Reading a nanobody interface one mutation at a time

The starting design is a nanobody modelled against a peptidase propeptide domain-containing protein from Methylophaga.

Target sequence: MKTVNKITLAGLISLGLFSVAHADDDHREMQQKIDQFDLISTEEAVKIAQDNKAGVVDDIDLEGNGQGYQYEIEIADSQGAEWDIYIDAKSGEIIKVKQDY

Starting nanobody: QVQLVESGGGSVQAGGSLRLSCVASGDTFRIYNAGWFRQAPGKEREGVAALILELDSAYYADSVKGRFTVSLDNAKNTVYLQMNSLKPEDTALYYCAAKVRLLDGGSGGPKPKYWGQGTQVTVSA

Residues are numbered sequentially along each chain, not by an antibody scheme. Every structure and every effect on binding here is computed, not measured.

The nanobody sits across acidic strands of the target and reaches the neighbouring helices. In CDR1, Arg30 meets target His22, and Asn33 hydrogen bonds to target Asp59 and the Asp58 backbone. In CDR2, Ile52, Leu55 and Tyr59 cover a patch that includes target Val46, Val57 and Ile60, while Glu54 lies near target Asp26 and Asp61. CDR3 supplies three salt-bridging lysines, Lys99, Lys111 and Lys113, and the framework rests against target Ala76 and Ser78 to Gly80.

Each step mutates the nanobody in the best design so far and is compared with that design.

Does p.Asn33Lys increase binding, decrease it or leave it unchanged? Prediction: greatly decreased. Asn33 in CDR1 bonds to target Asp59 and the Asp58 backbone, whereas the lysine variant cannot be placed reliably on the target. A positive charge looks attractive beside two aspartates, but this site probably needs the short reach of an amide. Asn33 stays.

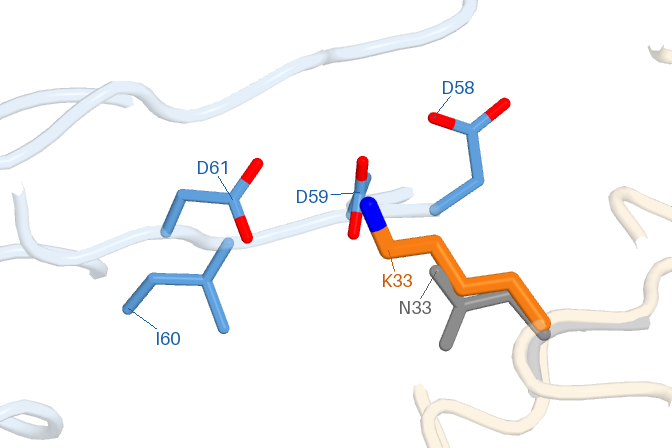
Close-up of p.Asn33Lys near target Asp58, Asp59, Ile60 and Asp61, with the old side chain gray, the new one orange and target residues blue. Dashes in these pictures mark polar contacts in a single prediction; the text goes by what most predictions agree on, which may be fewer bonds.

Is p.Leu103Asp likely to harm binding? Prediction: no, it is likely beneficial. Neither side chain at this CDR3 position makes lasting contact with the target, so the contacts do not explain the gain. Asp103 is carried forward.

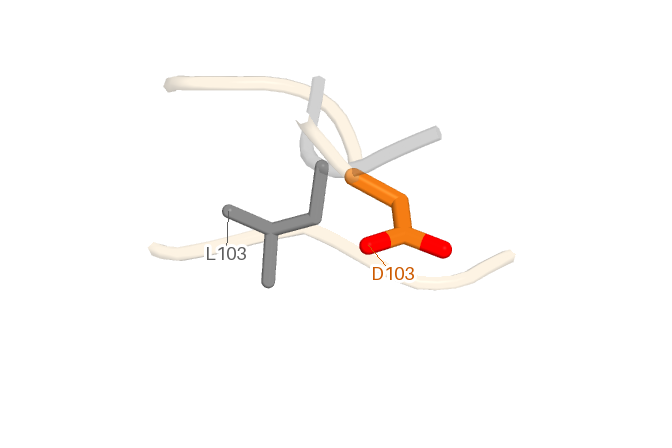
Close-up of p.Leu103Asp, with no target residue near enough to be drawn.

Should p.Arg30Asn + p.Asn33Tyr raise affinity? Prediction: no, a large decrease is expected. In CDR1, Arg30 lies against target His22 and now pairs with Asp26, while Asn33 bonds to target Asp59. The variant has no dependable binding position. Losing a charge pair or crowding a small polar site could each be responsible, and both mutations are dropped.

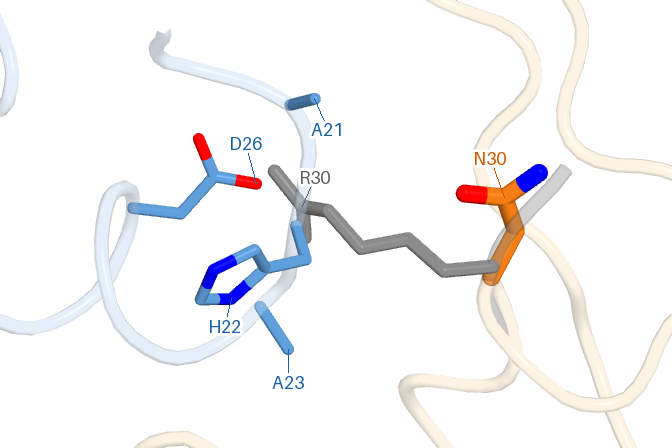
Close-up of p.Arg30Asn with target Ala21, His22, Ala23 and Asp26.

How does p.Tyr59Trp fare against the best design so far? Prediction: it fares far worse. The nanobody's Tyr59, in CDR2, rests on target Val46 and Val57. With tryptophan, the model finds no convincing arrangement, which suggests that the larger double ring does not fit this hydrophobic patch. Tyrosine stays.

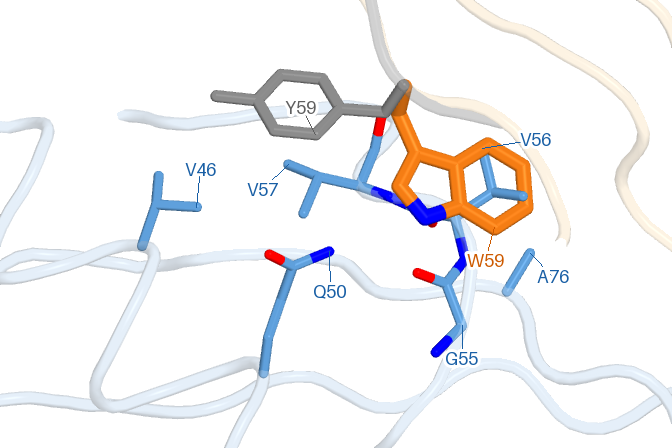
Close-up of p.Tyr59Trp with target Val46, Gln50, Val56 and Val57.

Does p.Ser57Arg move binding up, down or not at all? Prediction: up. The CDR2 serine has no persistent partner, while arginine just reaches Glu43 on a target helix. A long, positive side chain plausibly suits that acidic neighbour, although the contact is slight and the nanobody's Ile52 loses its contact with target Val57. Arg57 is kept.

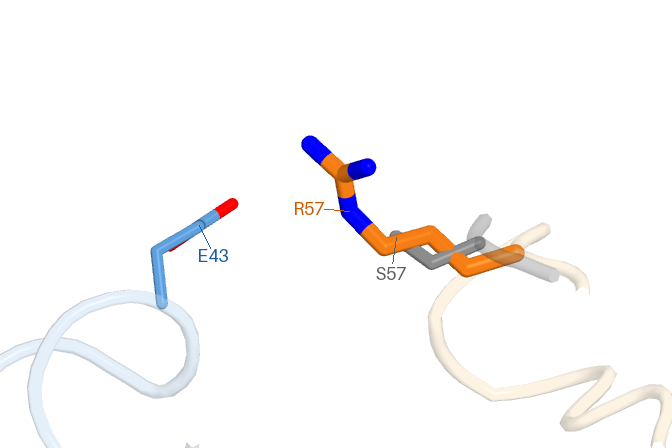
Close-up of p.Ser57Arg with target Glu43.

Is p.Arg57Lys likely to be harmful? Prediction: no, it is likely neutral. Lysine gives up the light touch on target Glu43 but keeps the charge. General attraction to an acidic surface may therefore matter more here than a particular contact. With nothing gained, Arg57 remains.

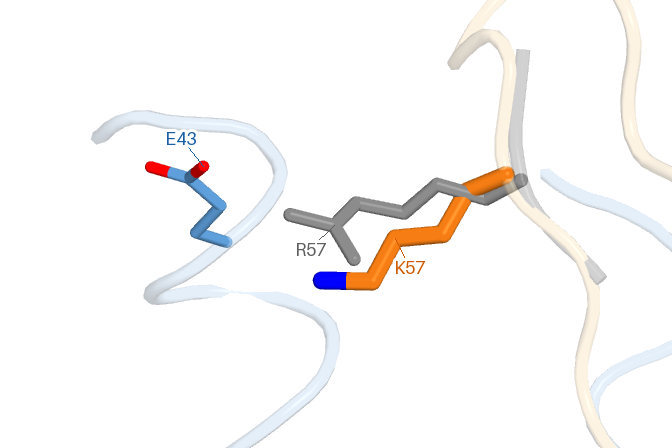
Close-up of p.Arg57Lys with target Glu43.

Is p.Tyr59Asn expected to increase affinity? Prediction: no, a decrease is expected. Asparagine contacts target Val56 and Val57 and bonds to the Val57 backbone, but it loses the ring's contact with target Val46. The nanobody shifts, and its Ile52 regains target Val57. These additions apparently do not repay the loss of an aromatic ring spanning helix and strand, so tyrosine stays.

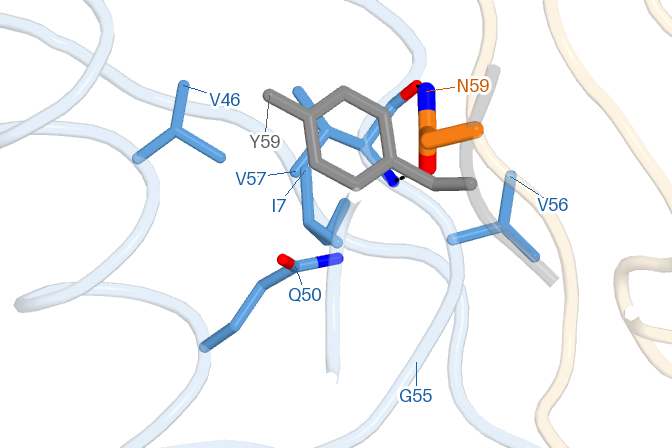
Close-up of p.Tyr59Asn with target Val46, Gln50, Val56 and Val57.

How does the p.Asn33His variant compare? Prediction: it fares far worse. Histidine keeps the hydrogen bond to target Asp59, leans against that residue and bonds to the Asp58 backbone, so the contacts alone do not account for the loss. As with lysine, a side chain larger than asparagine may simply fit poorly. The mutation is set aside.

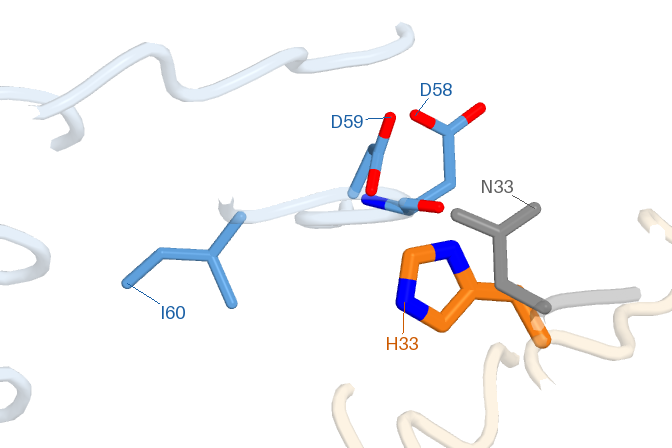
Close-up of p.Asn33His with target Asp58, Asp59 and Ile60.

Is binding increased, decreased or unchanged by p.Ile52His + p.Lys111Asn? Prediction: sharply decreased. Ile52 in CDR2 sits against target Asp58, and Lys111 in CDR3 forms a salt bridge with target Asp61. With a polar ring at one site and no charge at the other, the complex cannot be modelled with confidence. The cost cannot be divided between the mutations, and neither is kept.

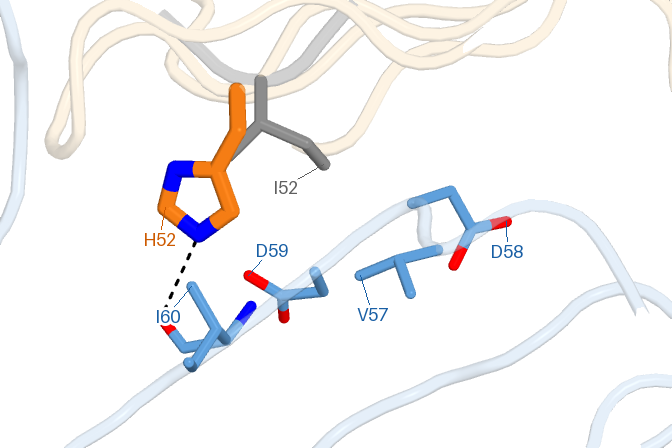
Close-up of p.Ile52His with target Val57, Asp58, Asp59 and Ile60.

Would p.Ile52Tyr + p.Leu55Asn be likely to harm binding? Prediction: yes, severely. Besides Ile52 on target Asp58, this alters Leu55, the CDR2 residue covering target Thr42 and Ile60. No trustworthy placement emerges. Extra bulk at the first position or lost hydrophobic surface at the second could be the cause, so both original residues stay.

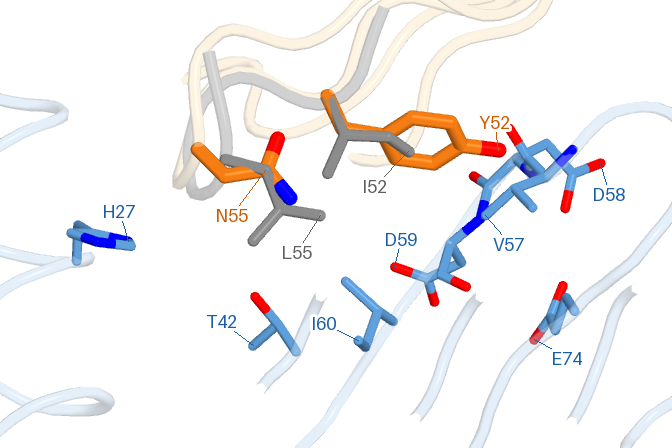
Close-up of p.Ile52Tyr + p.Leu55Asn with target Thr42, Val57, Asp58, Asp59 and Ile60.

Is higher affinity expected from p.Asn33Phe + p.Arg57Val? Prediction: no, much lower affinity is expected. Phenylalanine cannot make the Asn33 side-chain bond to target Asp59, and valine removes the charge near target Glu43. The way this variant sits is uncertain. The result fits the earlier sensitivity of position 33 without isolating it, and the pair is discarded.

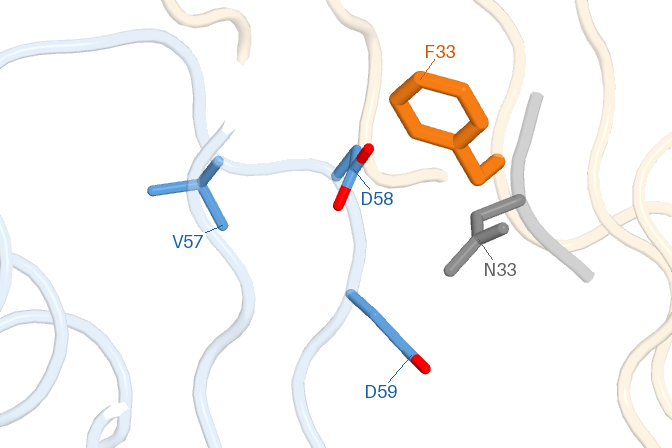
Close-up of p.Asn33Phe with target Val57, Asp58 and Asp59.

How does p.Glu54Val fare? Prediction: it fares better. Glu54 in CDR2 bonds through its backbone to target His27, but holds a negative charge close to target Asp26 and Asp61. Valine instead nestles against target Asp26 and Met30. The nanobody shifts, and its Tyr32 gains a hydrogen bond to the target Ile60 backbone. Relieved repulsion and added packing probably both help, and Val54 is carried forward.

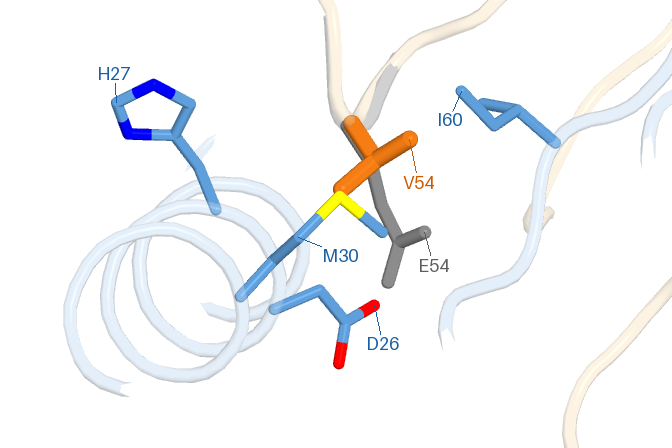
Close-up of p.Glu54Val with target Asp26, His27, Met30 and Ile60.

Does p.Arg101Trp strengthen binding, weaken it or leave it as it is? Prediction: essentially unchanged. Arg101 in CDR3 forms a salt bridge with target Asp26, which tryptophan only grazes as the nanobody shifts. That bridge seems dispensable, perhaps because the rest of the interface adjusts. Arg101 remains.

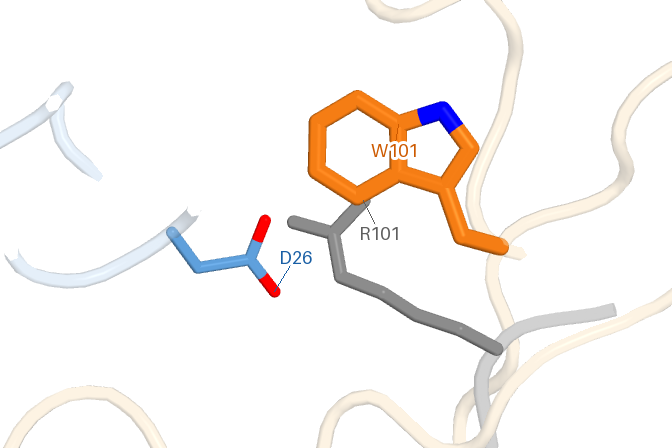
Close-up of p.Arg101Trp with target Asp26.

Is p.Tyr59His + p.Arg101His likely to be harmful? Prediction: yes, very harmful. The nanobody's His59 keeps target Val57 but loses Val46, and His101 reduces the salt bridge with target Asp26 to a hydrogen bond. Earlier steps make position 59 the likelier culprit, although neither histidine is tested alone. Both are dropped.

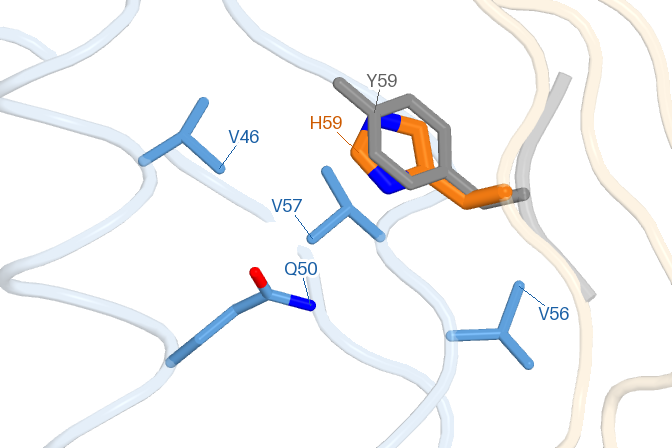
Close-up of p.Tyr59His with target Val46, Gln50, Val56 and Val57.

Is p.Ile52Thr expected to raise affinity? Prediction: no, a large decrease is expected. Threonine retains the isoleucine's contact with target Asp58, adds one with target Val57 and bonds to its backbone, but the nanobody now sits differently. The larger nonpolar side chain may be what holds the original arrangement, so Ile52 stays.

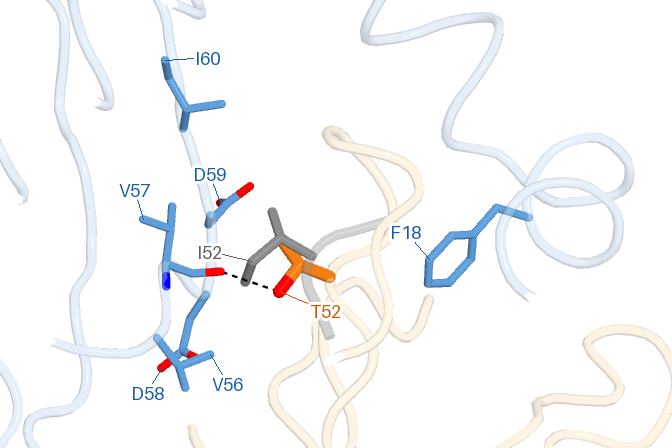
Close-up of p.Ile52Thr with target Val56, Val57, Asp58, Asp59 and Ile60.

How does p.Leu53Ile compare with the best design so far? Prediction: it fares about equally. This CDR2 leucine only brushes target Ala23. Isoleucine sits more firmly against it, and the nanobody's Arg57 gains a salt bridge with target Glu43, yet neither contact brings a clear benefit. The two similar side chains seem interchangeable here, and Leu53 is retained.

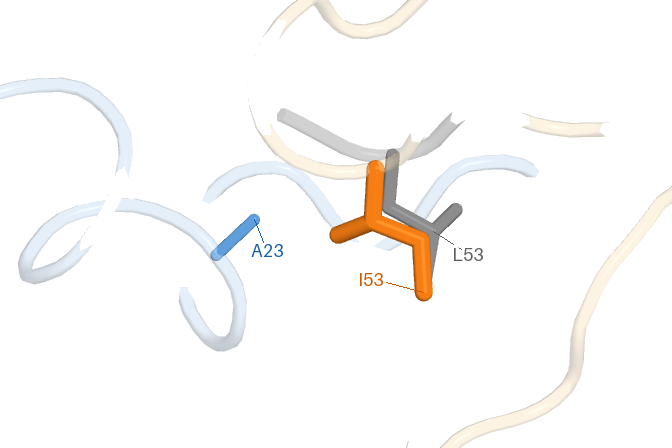
Close-up of p.Leu53Ile with target Ala23.

Does binding rise, fall or hold steady with p.Tyr32Arg? Prediction: it falls steeply. Tyr32 in CDR1 lies against target Asp26 and hydrogen bonds to target Asp61 and the Ile60 backbone. Arginine leaves the model without a credible complex. Its charge suits these neighbours, so its long reach or broad tip may be the difficulty. Tyr32 stays.

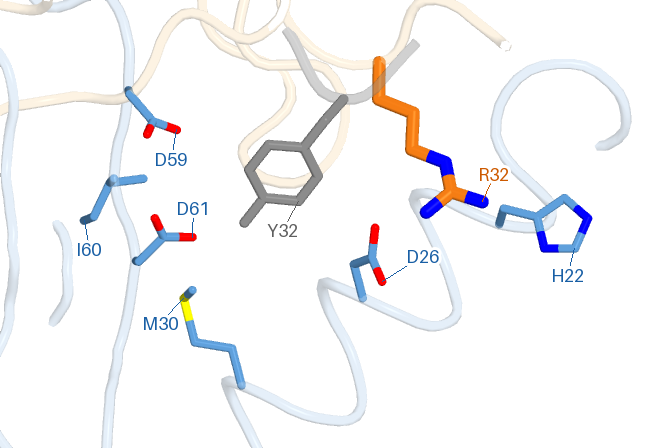
Close-up of p.Tyr32Arg with target Asp26, Asp59, Ile60 and Asp61.

Is p.Tyr32Lys + p.Lys99Arg likely to harm binding? Prediction: no, it is likely beneficial. Lys32 gives up the tyrosine's contact with target Asp26, keeps the bond to the Ile60 backbone and forms salt bridges with target Asp59 and Asp61. In CDR3, Arg99 preserves the lysine's contact with target Asp59 and its bridges to Asp59 and Glu74. The nanobody also shifts. Lysine's compact tip may fit where arginine's did not, but the mutations arrive together and neither can take sole credit. Both are kept.

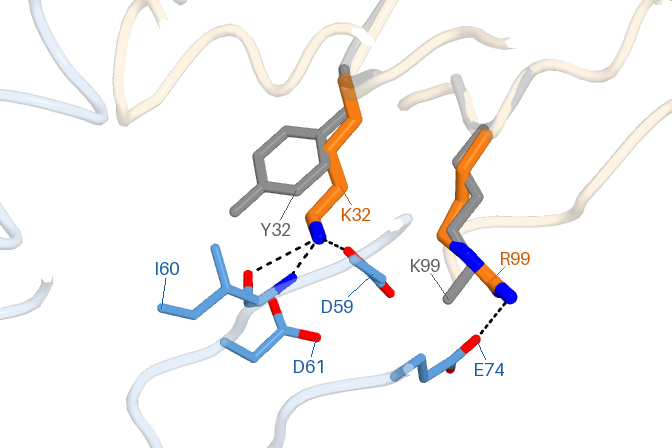
Close-up of p.Tyr32Lys + p.Lys99Arg with target Asp59, Ile60, Asp61 and Glu74.

The best design overall carries p.Tyr32Lys + p.Glu54Val + p.Ser57Arg + p.Lys99Arg + p.Leu103Asp. Its interface is modelled with confidence, and it is predicted to bind far better than the starting design.

Final nanobody: QVQLVESGGGSVQAGGSLRLSCVASGDTFRIKNAGWFRQAPGKEREGVAALILVLDRAYYADSVKGRFTVSLDNAKNTVYLQMNSLKPEDTALYYCAARVRLDDGGSGGPKPKYWGQGTQVTVSA

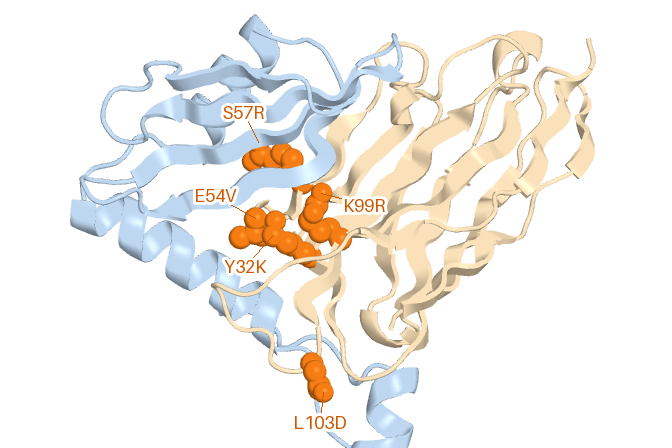
The whole final complex, with the target pale blue, the nanobody pale orange and the side chains that differ from the start as orange spheres.

What does this target want from a binder? The predictions favor well-placed positive charge along its acidic strands: nanobody Lys32 facing target Asp59 and Asp61, Arg99 facing target Asp59 and Glu74, and Lys113 facing target Asp58 and Glu82. At the helices, nanobody Arg30 and Arg101 pair with target Asp26, though tryptophan can replace Arg101. Either arginine or lysine serves at nanobody position 57, near target Glu43.

Among these charges, the predictions favor a close fit. The nanobody keeps the small amide of Asn33 at target Asp58 and Asp59, nonpolar Ile52 against target Val57 and Asp58, and the ring of Tyr59 across target Val46 and Val57. Its Val54 suits the helix at target Asp26 and Met30. Its Leu55 covers target Thr42 and Ile60, although that leucine is never tested alone.

On the nanobody, the predictions argue against a negative charge at position 54, larger side chains at 33, a small polar residue at 52, tryptophan or asparagine at 59, and arginine at 32. Even on so acidic a surface, an added positive charge or hydrogen bond appears to help only when the side chain carrying it fits.